# A nanobody against a fungal serine/threonine-protein phosphatase

A helical tyrosine sits at the centre of this site on a serine/threonine-protein phosphatase from Dikarya, with a tryptophan and a histidine nearby. The binder is a 117-residue nanobody, numbered sequentially along its chain rather than by an antibody scheme. All structures and outcomes here are computed predictions, untested by experiment.

Target sequence: MPGLPSSVDLDECISRLYKKELLAESVIEAICAKTKELLMQESNVVHVQAPVTVVGDIHGQFYDLIEIFKIGGYCPDTNYLFLGDYVDRGMFSVETISLLVCLKLRYPTRVHLIRGNHESRGVTQSYGFYTECSRKYGNANVWHYFTDMFDFLTLSVVINNDIFCVHGGLSPSIHSIDQIKIIDRFREIPHEGPMADLVWSDPDPERDEFSLSPRGAGYTDSGRSHTKAPWPISSGATPTRNVTNSASLRAARDTLSVRRSSRSFSR

Starting nanobody: QVQLVESGGGLVQSGDSLRLSCTASGRAVRDLHMGWYRQAPGKRRELVADINLEGKIYYADSVKGRFTISRDNTKDTVYLQMNSLKPEDTAVYYCNAHDFEARREYWGKGTQVTVSS

Modelled complex:
């Protein structure tokens, strides 16, 4: 990978991470910085060709991620699209996001990462990732490196110009892919508006599950399910699990079939 | 601009209790992610306990059931109640605050806790 320090060997990093071994803090800083450079060149809407295996929420379930690779194939034999929510709740968010970042850097045209609502400072301070980084490294530096990088994750993917993929849902103010392309994404997820709508799904603040919002129509407005990113102290907003992610996780065990069901975003 | 002052450390016997206090100034404790860390000689600093803005608490496995973190938003103070102390708990204890809105992290100067057999 061009631009990484010579002391950072991506293949060695990936090998260590498959053994669930943490990378050094300085290595995390380097791979996050390089990933920001890579992601800065990506559109808010990334175009991907099938075949590709689509993976929903992971939430630090490192062994589930490994099982997905065992069933679906390891990179680079299989192309992957991850729909966000890599961190929080589970015990191994650091290992999970570290592995995904290394795989993105190693295979940038085969691994695609969409931003979920959990790839934010507001949510990760409340749902486990901040404390996990602090516990594993004795300070919050790694959390800063990852959350700075999260600002650069793309918002959406279109597969074969037919299938629109997003973590949350469509915004009432977004009627075409071109409106997504102009969003200023390189920032913390705002409390409301089109970017917030794209990364959030219907919440259930008292449970680890959320109200189902079927995304069968794809481009229909799932709405601003709660209008705000979670704030730790004043917000009634809650983190949510994307129903699309749950359906897409089931599809992660099979090669995604290309559908030509809607061309309203294909331009 | 946030300052953290720890107090309550000292020398105690194995089995004793201590209560550490950390008073914040420049920012209300309700708006901060507060934590207690400790560092023993020759060891890496480790997270002991933290409490987020919503009151969700984490404890290290080595202190679960013995230590309790709490906060008093009216006094802008975070406490660490340390019961059933062991020689292995001997360390400098540091208060930490993270102001996520300001994107700033603050550390106290630390307070020594020494547990003799």
């Amino acid at each position: 990978m061009p631009g990484l320090p010579s002391s950072v060997d991506l293949d060695e990093c990936i090998s260590r991470l498959y053994k669930k071994e943490l990378l050094a803090e300085s290595v995390i800083e380097a791979i996050c910085a390089k990933t920001k450079e890579l992601l800065m060149q990506e559109s808010n809407v990334v175009h991907v060709q099938a075949p590709v295996t689509v993976v929903g929420d992971i939430h630090g379930q490192f062994y589930d991620l490994i099982e997905i690779f065992k069933i679906g194939g390891y990179c680079p034999d299989t192309n992957y699209l991850f729909l966000g929510d890599y961190v929080d709740r589970g015990m191994f968010s650091v290992e999970t996001i570290s592995l995904l970042v290394c795989l993105k850097l190693r295979y940038p045209t085969r691994v695609h990462l969409i931003r979920g609502n959990h790839e934010s400072r507001g949510v990760t301070q409340s749902y486990g990732f901040y404390t996990e980084c602090s516990r594993k490294y004795g300070n919050a530096n790694v959390w800063h490196y990852f959350t700075d990088m999260f600002d650069f994750l793309t918002l959406s993917v279109v597969i074969n110009n037919d299938i629109f993929c997003v973590h949350g849902g469509l915004s009432p103010s977004i009627h075409s892919i071109d409106q997504i392309k102009i969003i200023d994404r390189f920032r913390e997820i705002p409390h409301e508006g089109p970017m917030a709508d794209l990364v959030w799904s219907d919440p259930d603040p008292e449970r680890d599950e959320f109200s189902l919002s079927p995304r069968g129509a794809g481009y229909t407005d799932s709405g601003r399910s709660h209008t705000k990113a979670p704030w730790p102290i004043s917000s009634g907003a809650t983190p949510t699990r994307n129903v699309t992610n749950s359906a897409s996780l089931r599809a992660a065990r099979d090669t995604l079939s290309v559908r030509r069901s809607s061309r309203s975003f294909s331009r | 601009q946030v300052q953290l002052v720890e107090s309550g450390g000292g020398l105690v016997q194995s089995g004793d209790s201590l209560r550490l206090s950390c008073t914040a100034s420049g920012r209300a404790v309700r708006d901060l992610h507060m934590g207690w860390y400790r560092q023993a000689p020759g060891k890496r600093r480790e997270l002991v306990a933290d409490i987020n803005l919503e009151g969700k608490i984490y404890y290290a496995d080595s202190v679960k059931g013995r230590f309790t973190i709490s906060r008093d938003n009216t006094k802008d103070t975070v406490y660490l109640q340390m019961n059933s102390l062991k020689p292995e708990d001997t360390a400098v204890y540091y208060c930490n605050a993270h102001d996520f809105e300001a994107r700033r992290e603050y550390w106290g100067k630390g307070t020594q806790v020494t547990v003799s057999s």

At the outset, the nanobody's His33, His98 and Phe100 gather around the target's Tyr130. Each variant is built on the current lead and compared with it. Replacements are always in the nanobody, and the contact partners named belong to the target.

## Glu105Gln

Glu105, in CDR3, only grazes Tyr130, Ala140 and His144. When Glu105Gln is introduced, predicted binding improves greatly, and the variant becomes the current lead.

Gln105 rests on Ala140 and hydrogen-bonds to its backbone and to Asn141. Unlike a carboxylate, an amide can donate hydrogen bonds, which probably explains the gain. Elsewhere, Asp50 loses its hydrogen bond to Thr131, and Arg103 stops packing against Arg121.

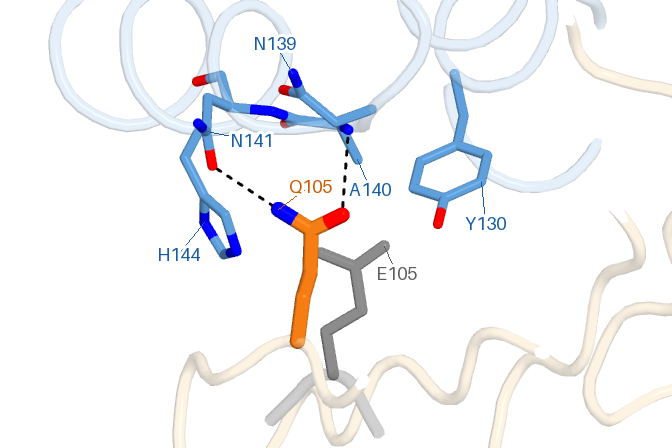
Glu105Gln near Tyr130, Ala140, Asn141 and His144, with the old side chain gray, the new one orange and the target's residues blue. These views use one predicted model apiece and draw its polar contacts as dashes; the text counts only contacts that most of the models share.

## Gln105Arg

Gln105 now engages Ala140 and Asn141. Following Gln105Arg, the nanobody is predicted to bind far less tightly, so glutamine stays.

No reliable pose emerges. Arginine also donates hydrogen bonds, but may be too long, or unsuitably charged, for this spot.

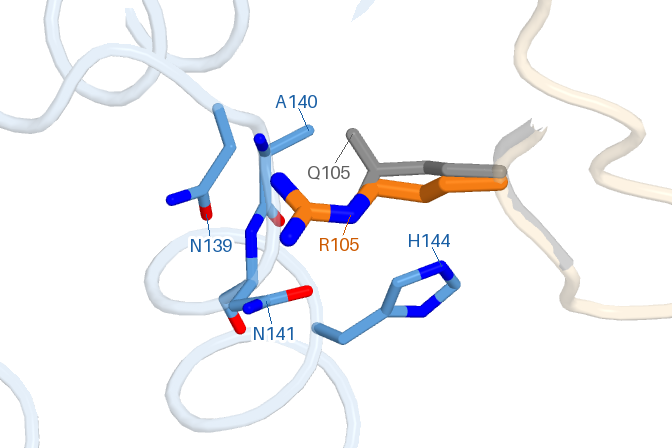
Gln105Arg laid onto the earlier design's pose, beside Ala140, Asn141 and His144.

## Asn52Leu, Tyr58Arg and Phe100Tyr

In CDR2, Asn52 brushes Gln125 and Ser126, and Tyr58 lies against Thr131. Phe100, in CDR3, contacts Gln125, Tyr130 and Trp143. Together the replacements appear to impair predicted binding severely and are dropped.

The complex cannot be modelled with confidence, and no single replacement can be blamed.

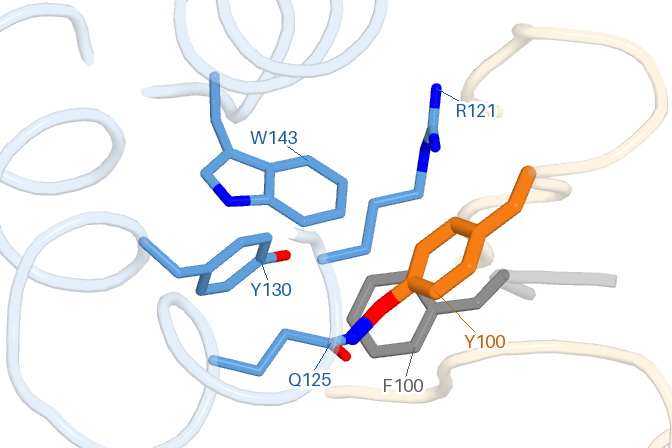
Phe100Tyr among Arg121, Gln125, Tyr130 and Trp143.

## Asn52Glu and Arg103Tyr

Asn52 lies at the edge of Gln125 and Ser126. Arg103, in CDR3, forms a salt bridge with Asp148 despite sitting near the like-charged Arg121. For the nanobody carrying Asn52Glu and Arg103Tyr, computed association is strongly disfavored relative to the current lead, which stands.

The pose is uncertain. Losing the salt bridge could be costly, but so could adding a charge at 52.

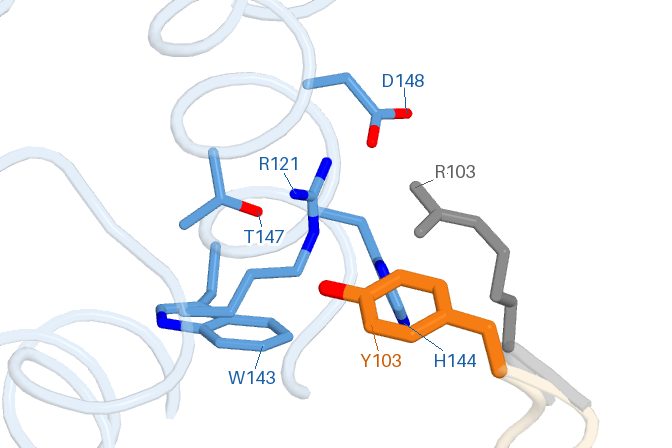
Arg103Tyr overlaid on the earlier design's pose, near Arg121, His144 and Asp148.

## Phe100Ile and Glu101Arg

Phe100 lies against Gln125, Tyr130 and Trp143, while Glu101 has no lasting contact. When these replacements enter the current lead, modelled binding improves, and both are carried forward.

Ile100 keeps Gln125 and Trp143 but leaves Tyr130, and Arg101 finds no steady partner. Glu54 gains a hydrogen bond to Ser126, and Arg103 settles against His144. A smaller side chain may let the loop seat better, though the charge reversal could also contribute.

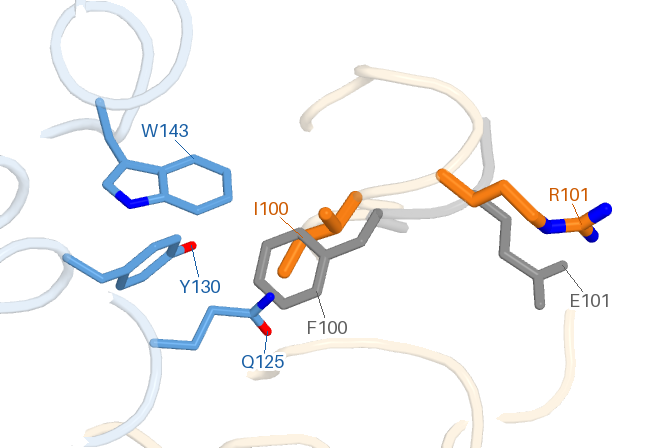
Phe100Ile and Glu101Arg, shown with Gln125, Tyr130 and Trp143.

## Tyr58Phe

Tyr58 rests on Thr131. Following Tyr58Phe, the nanobody is expected to bind about as tightly as the current lead, which keeps its tyrosine.

Phe58 makes the same contact, and framework Leu47 picks up Ser134 and Arg135. The hydroxyl seems dispensable.

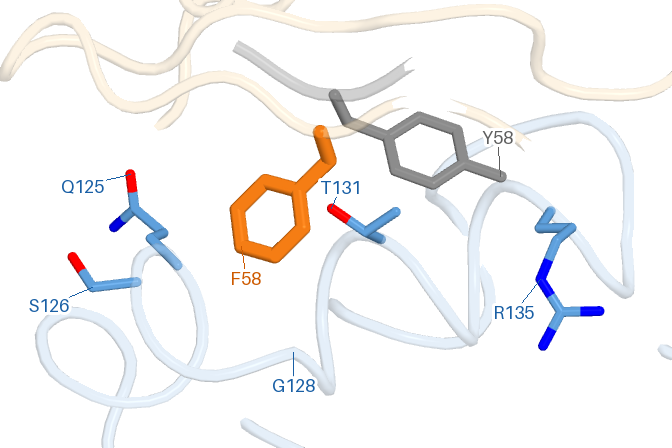
Tyr58Phe beside Ser126, Thr131 and Arg135.

## His33Phe, Arg103Ala and Gln105Val

His33, in CDR1, leans on Tyr130. Arg103 touches His144 and pairs with Asp148, and Gln105 bonds to Ala140 and Asn141. The combination appears to weaken predicted binding sharply and is not kept.

No dependable pose results. Alanine and valine cannot supply the salt bridge or side-chain hydrogen bonds, a plausible cause, although Phe33 may share the blame.

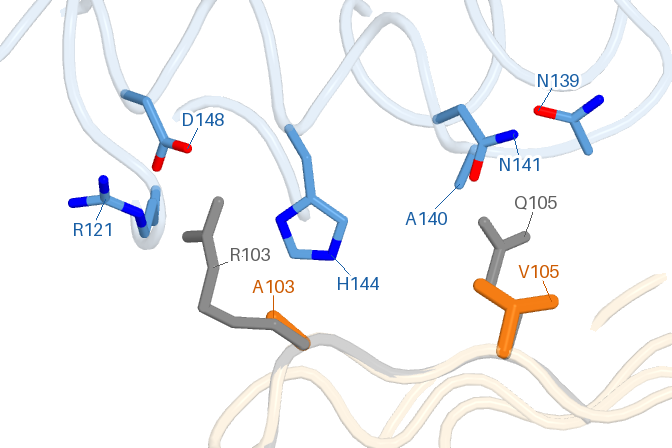
Arg103Ala and Gln105Val laid onto the earlier design's pose, near Ala140, Asn141, His144 and Asp148.

## Ile100Arg

Ile100 sits against Gln125 and Trp143. For the nanobody carrying Ile100Arg, predicted association is heavily disfavored, and isoleucine remains.

The model gives no confident placement. Arginine probably suffers from bringing a positive charge onto an aromatic patch close to the target's Arg121.

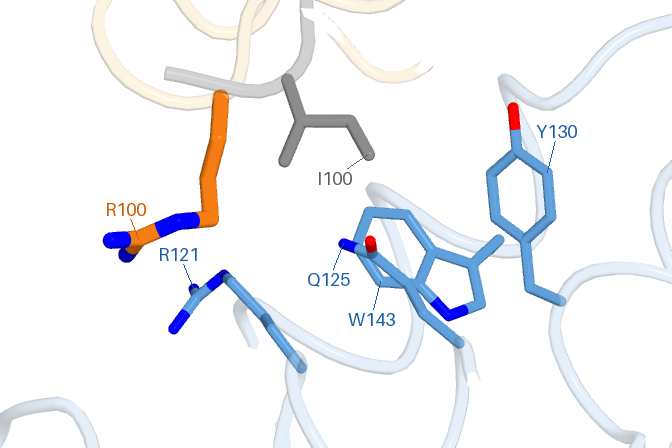
Ile100Arg among Arg121, Gln125, Tyr130 and Trp143.

## Lys56Leu and Arg103Tyr

Lys56, in CDR2, hydrogen-bonds to the backbone of Ser126, while Arg103 engages His144 and Asp148. When both replacements are introduced, computed binding declines steeply, and the current lead is retained.

Leu56 merely rests on Ser126, and Glu54 loses its bond to that residue. Tyr103 hydrogen-bonds to Arg121 and Asp148 and packs against His144 and Asp148, while Arg44 reaches the backbone of Lys136. These new contacts apparently cannot offset the lost salt bridge, the lost bonds to Ser126, or both.

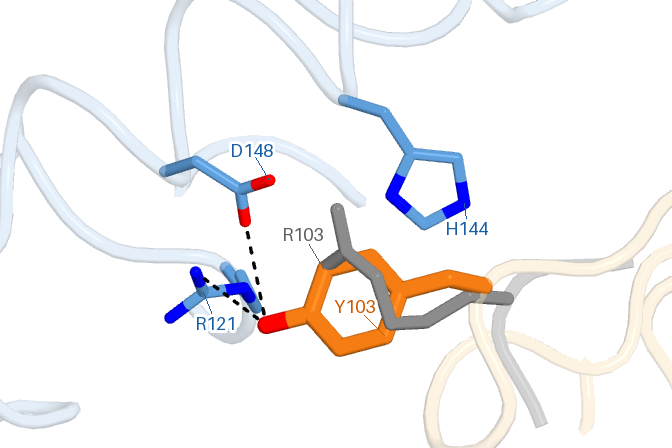
Arg103Tyr with Arg121, His144 and Asp148.

## His33Leu and Asn52Tyr

His33 contacts Tyr130, and Asn52 skims Gln125 and Ser126. Following these replacements, the nanobody is predicted to bind much less tightly, so neither is adopted.

The pose is unresolved. Tyrosine may be too bulky at 52, but its effect cannot be separated from that of Leu33.

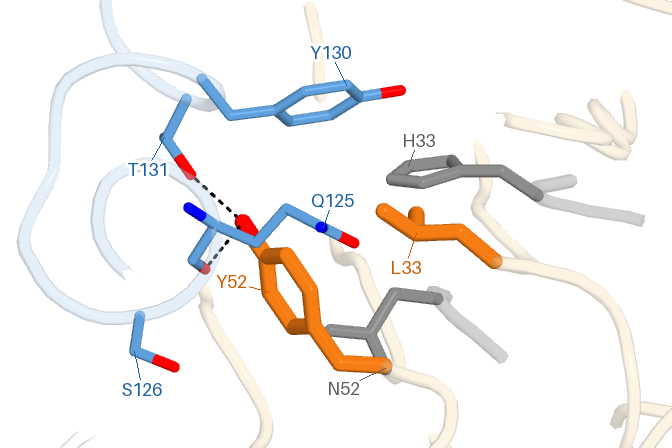
Asn52Tyr and His33Leu near Gln125, Ser126, Tyr130 and Thr131.

## Tyr58His, Ile100Leu and Arg103Tyr

Tyr58 covers Thr131, Ile100 meets Gln125 and Trp143, and Arg103 lies on His144 while pairing with Asp148. This set appears to impair modelled binding greatly and is discarded.

No trustworthy pose is found. Arg103Tyr again accompanies a large loss, so the result says little about His58 or Leu100 alone.

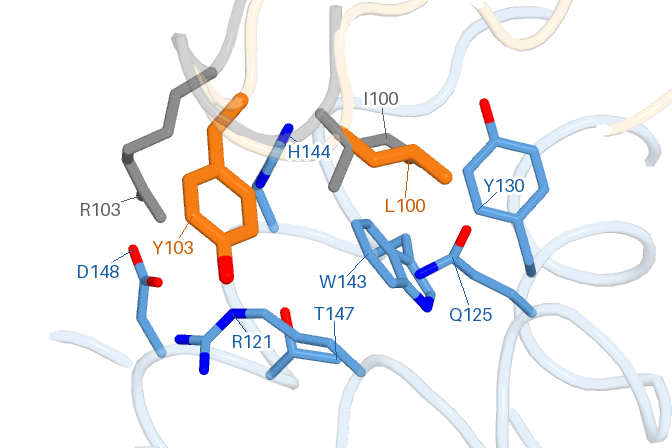
Arg103Tyr and Ile100Leu overlaid on the earlier design's pose, near Arg121, Tyr130, Trp143 and Asp148.

## Gln105Phe

Gln105 hydrogen-bonds to Asn141 and the Ala140 backbone. For the nanobody carrying Gln105Phe, predicted association is strongly disfavored, and the current lead is unchanged.

Phe105 touches Ala140 and Asn141 without bonding to them, and framework Trp107 loses contact with Asn139. Packing alone seems a poor substitute for the amide.

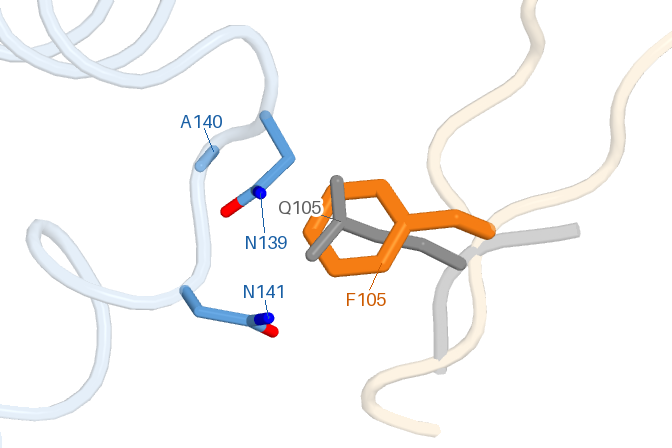
Gln105Phe against Asn139, Ala140 and Asn141.

## Glu54His, Tyr58Ser and Arg103Asn

Glu54, in CDR2, hydrogen-bonds to Ser126, Tyr58 rests on Thr131, and Arg103 engages His144 and Asp148. When these replacements are made, expected binding falls sharply, and none is kept.

His54 has no stable partner, Ser58 hydrogen-bonds to Thr131, and Asn103 bonds to and touches His144. Tyr37 gains contact with Asn139, but His98 loses its hold on His144. The missing salt bridge and Ser126 bond are both plausible causes.

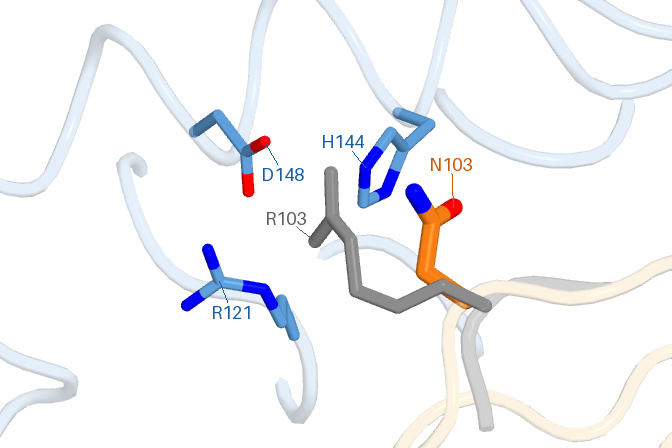
Arg103Asn with Arg121, His144 and Asp148.

## His33Met, Asp50Ile and His98Thr

His33 lies on Tyr130, and Asp50, in CDR2, scarcely reaches Tyr130 and Thr131. His98, in CDR3, packs against Tyr130, Trp143 and His144 and hydrogen-bonds to Tyr130 and His144. Following these replacements, the nanobody is predicted to bind more tightly and becomes the current lead.

Met33 spans Gln125, Tyr130 and Trp143, and Ile50 packs against Tyr130 and Thr131. Thr98 keeps the Tyr130 hydrogen bond and the packing on Tyr130 and Trp143, though it and Arg103 both leave His144. Leu47 gains Ser134 and Arg135, and the Leu53 backbone bonds to Gln125. A more hydrophobic surround for Tyr130 may explain the gain, but the credit belongs to the set.

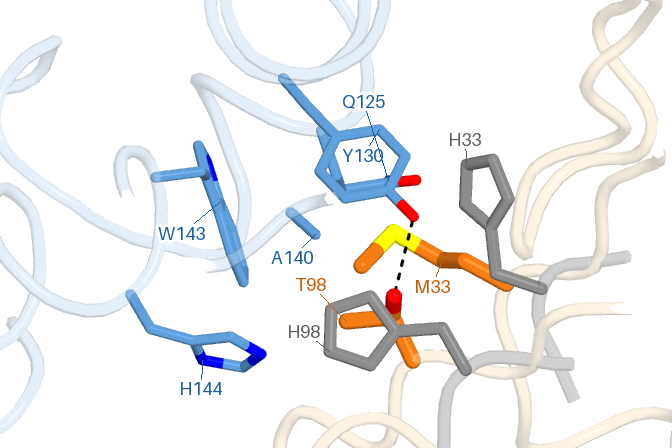
His98Thr and His33Met around Gln125, Tyr130, Trp143 and His144.

## Arg103Ala and Gln105Leu

Arg103 now lies against Arg121 and forms salt bridges with Asp148 and Asp151, while Gln105 still bonds to Ala140 and Asn141. The pair appears to impair predicted binding severely and is set aside.

No convincing pose emerges, probably because CDR3 loses the polar anchoring of these side chains.

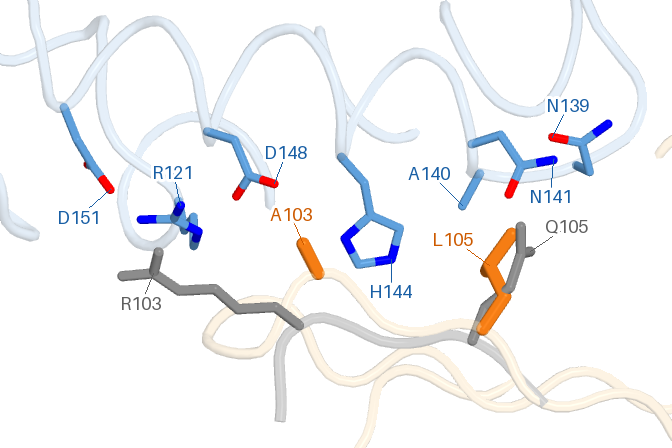
Arg103Ala and Gln105Leu laid onto the earlier design's pose, near Ala140, Asn141, Asp148 and Asp151.

## What this target wants

The best design carries His33Met, Asp50Ile, His98Thr, Phe100Ile, Glu101Arg and Glu105Gln. It is predicted to bind far better than the start, with a confidently modelled interface.

Final nanobody: QVQLVESGGGLVQSGDSLRLSCTASGRAVRDLMMGWYRQAPGKRRELVAIINLEGKIYYADSVKGRFTISRDNTKDTVYLQMNSLKPEDTAVYYCNATDIRARRQYWGKGTQVTVSS

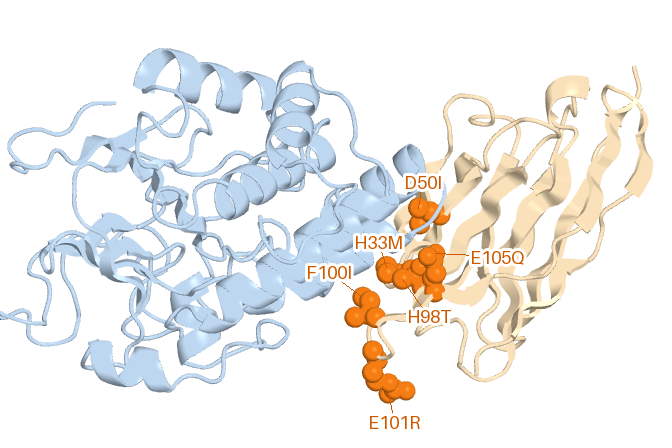
The whole final complex, with the target pale blue, the nanobody pale orange and side chains that differ from the start as orange spheres.

The predictions most clearly favor glutamine at binder position 105, bonding to the target's Ala140 and Asn141. Glutamate, arginine and phenylalanine each fare much worse there. Around the target's Tyr130 and Trp143, they favor nonpolar Met33, Ile50 and Ile100, with Thr98 supplying a hydrogen bond, although these arrived in groups.

They also favor keeping the binder's Arg103 facing the target's Asp148 and Asp151, and its polar Asn52, Glu54 and Lys56 near Gln125 and Ser126. Every variant altering these loses heavily in predicted binding, but none is tested alone. Position 58 accepts either tyrosine or phenylalanine against Thr131. The predictions argue against arginine at 100 and against trading the polar contacts around the aromatic centre for hydrophobic packing.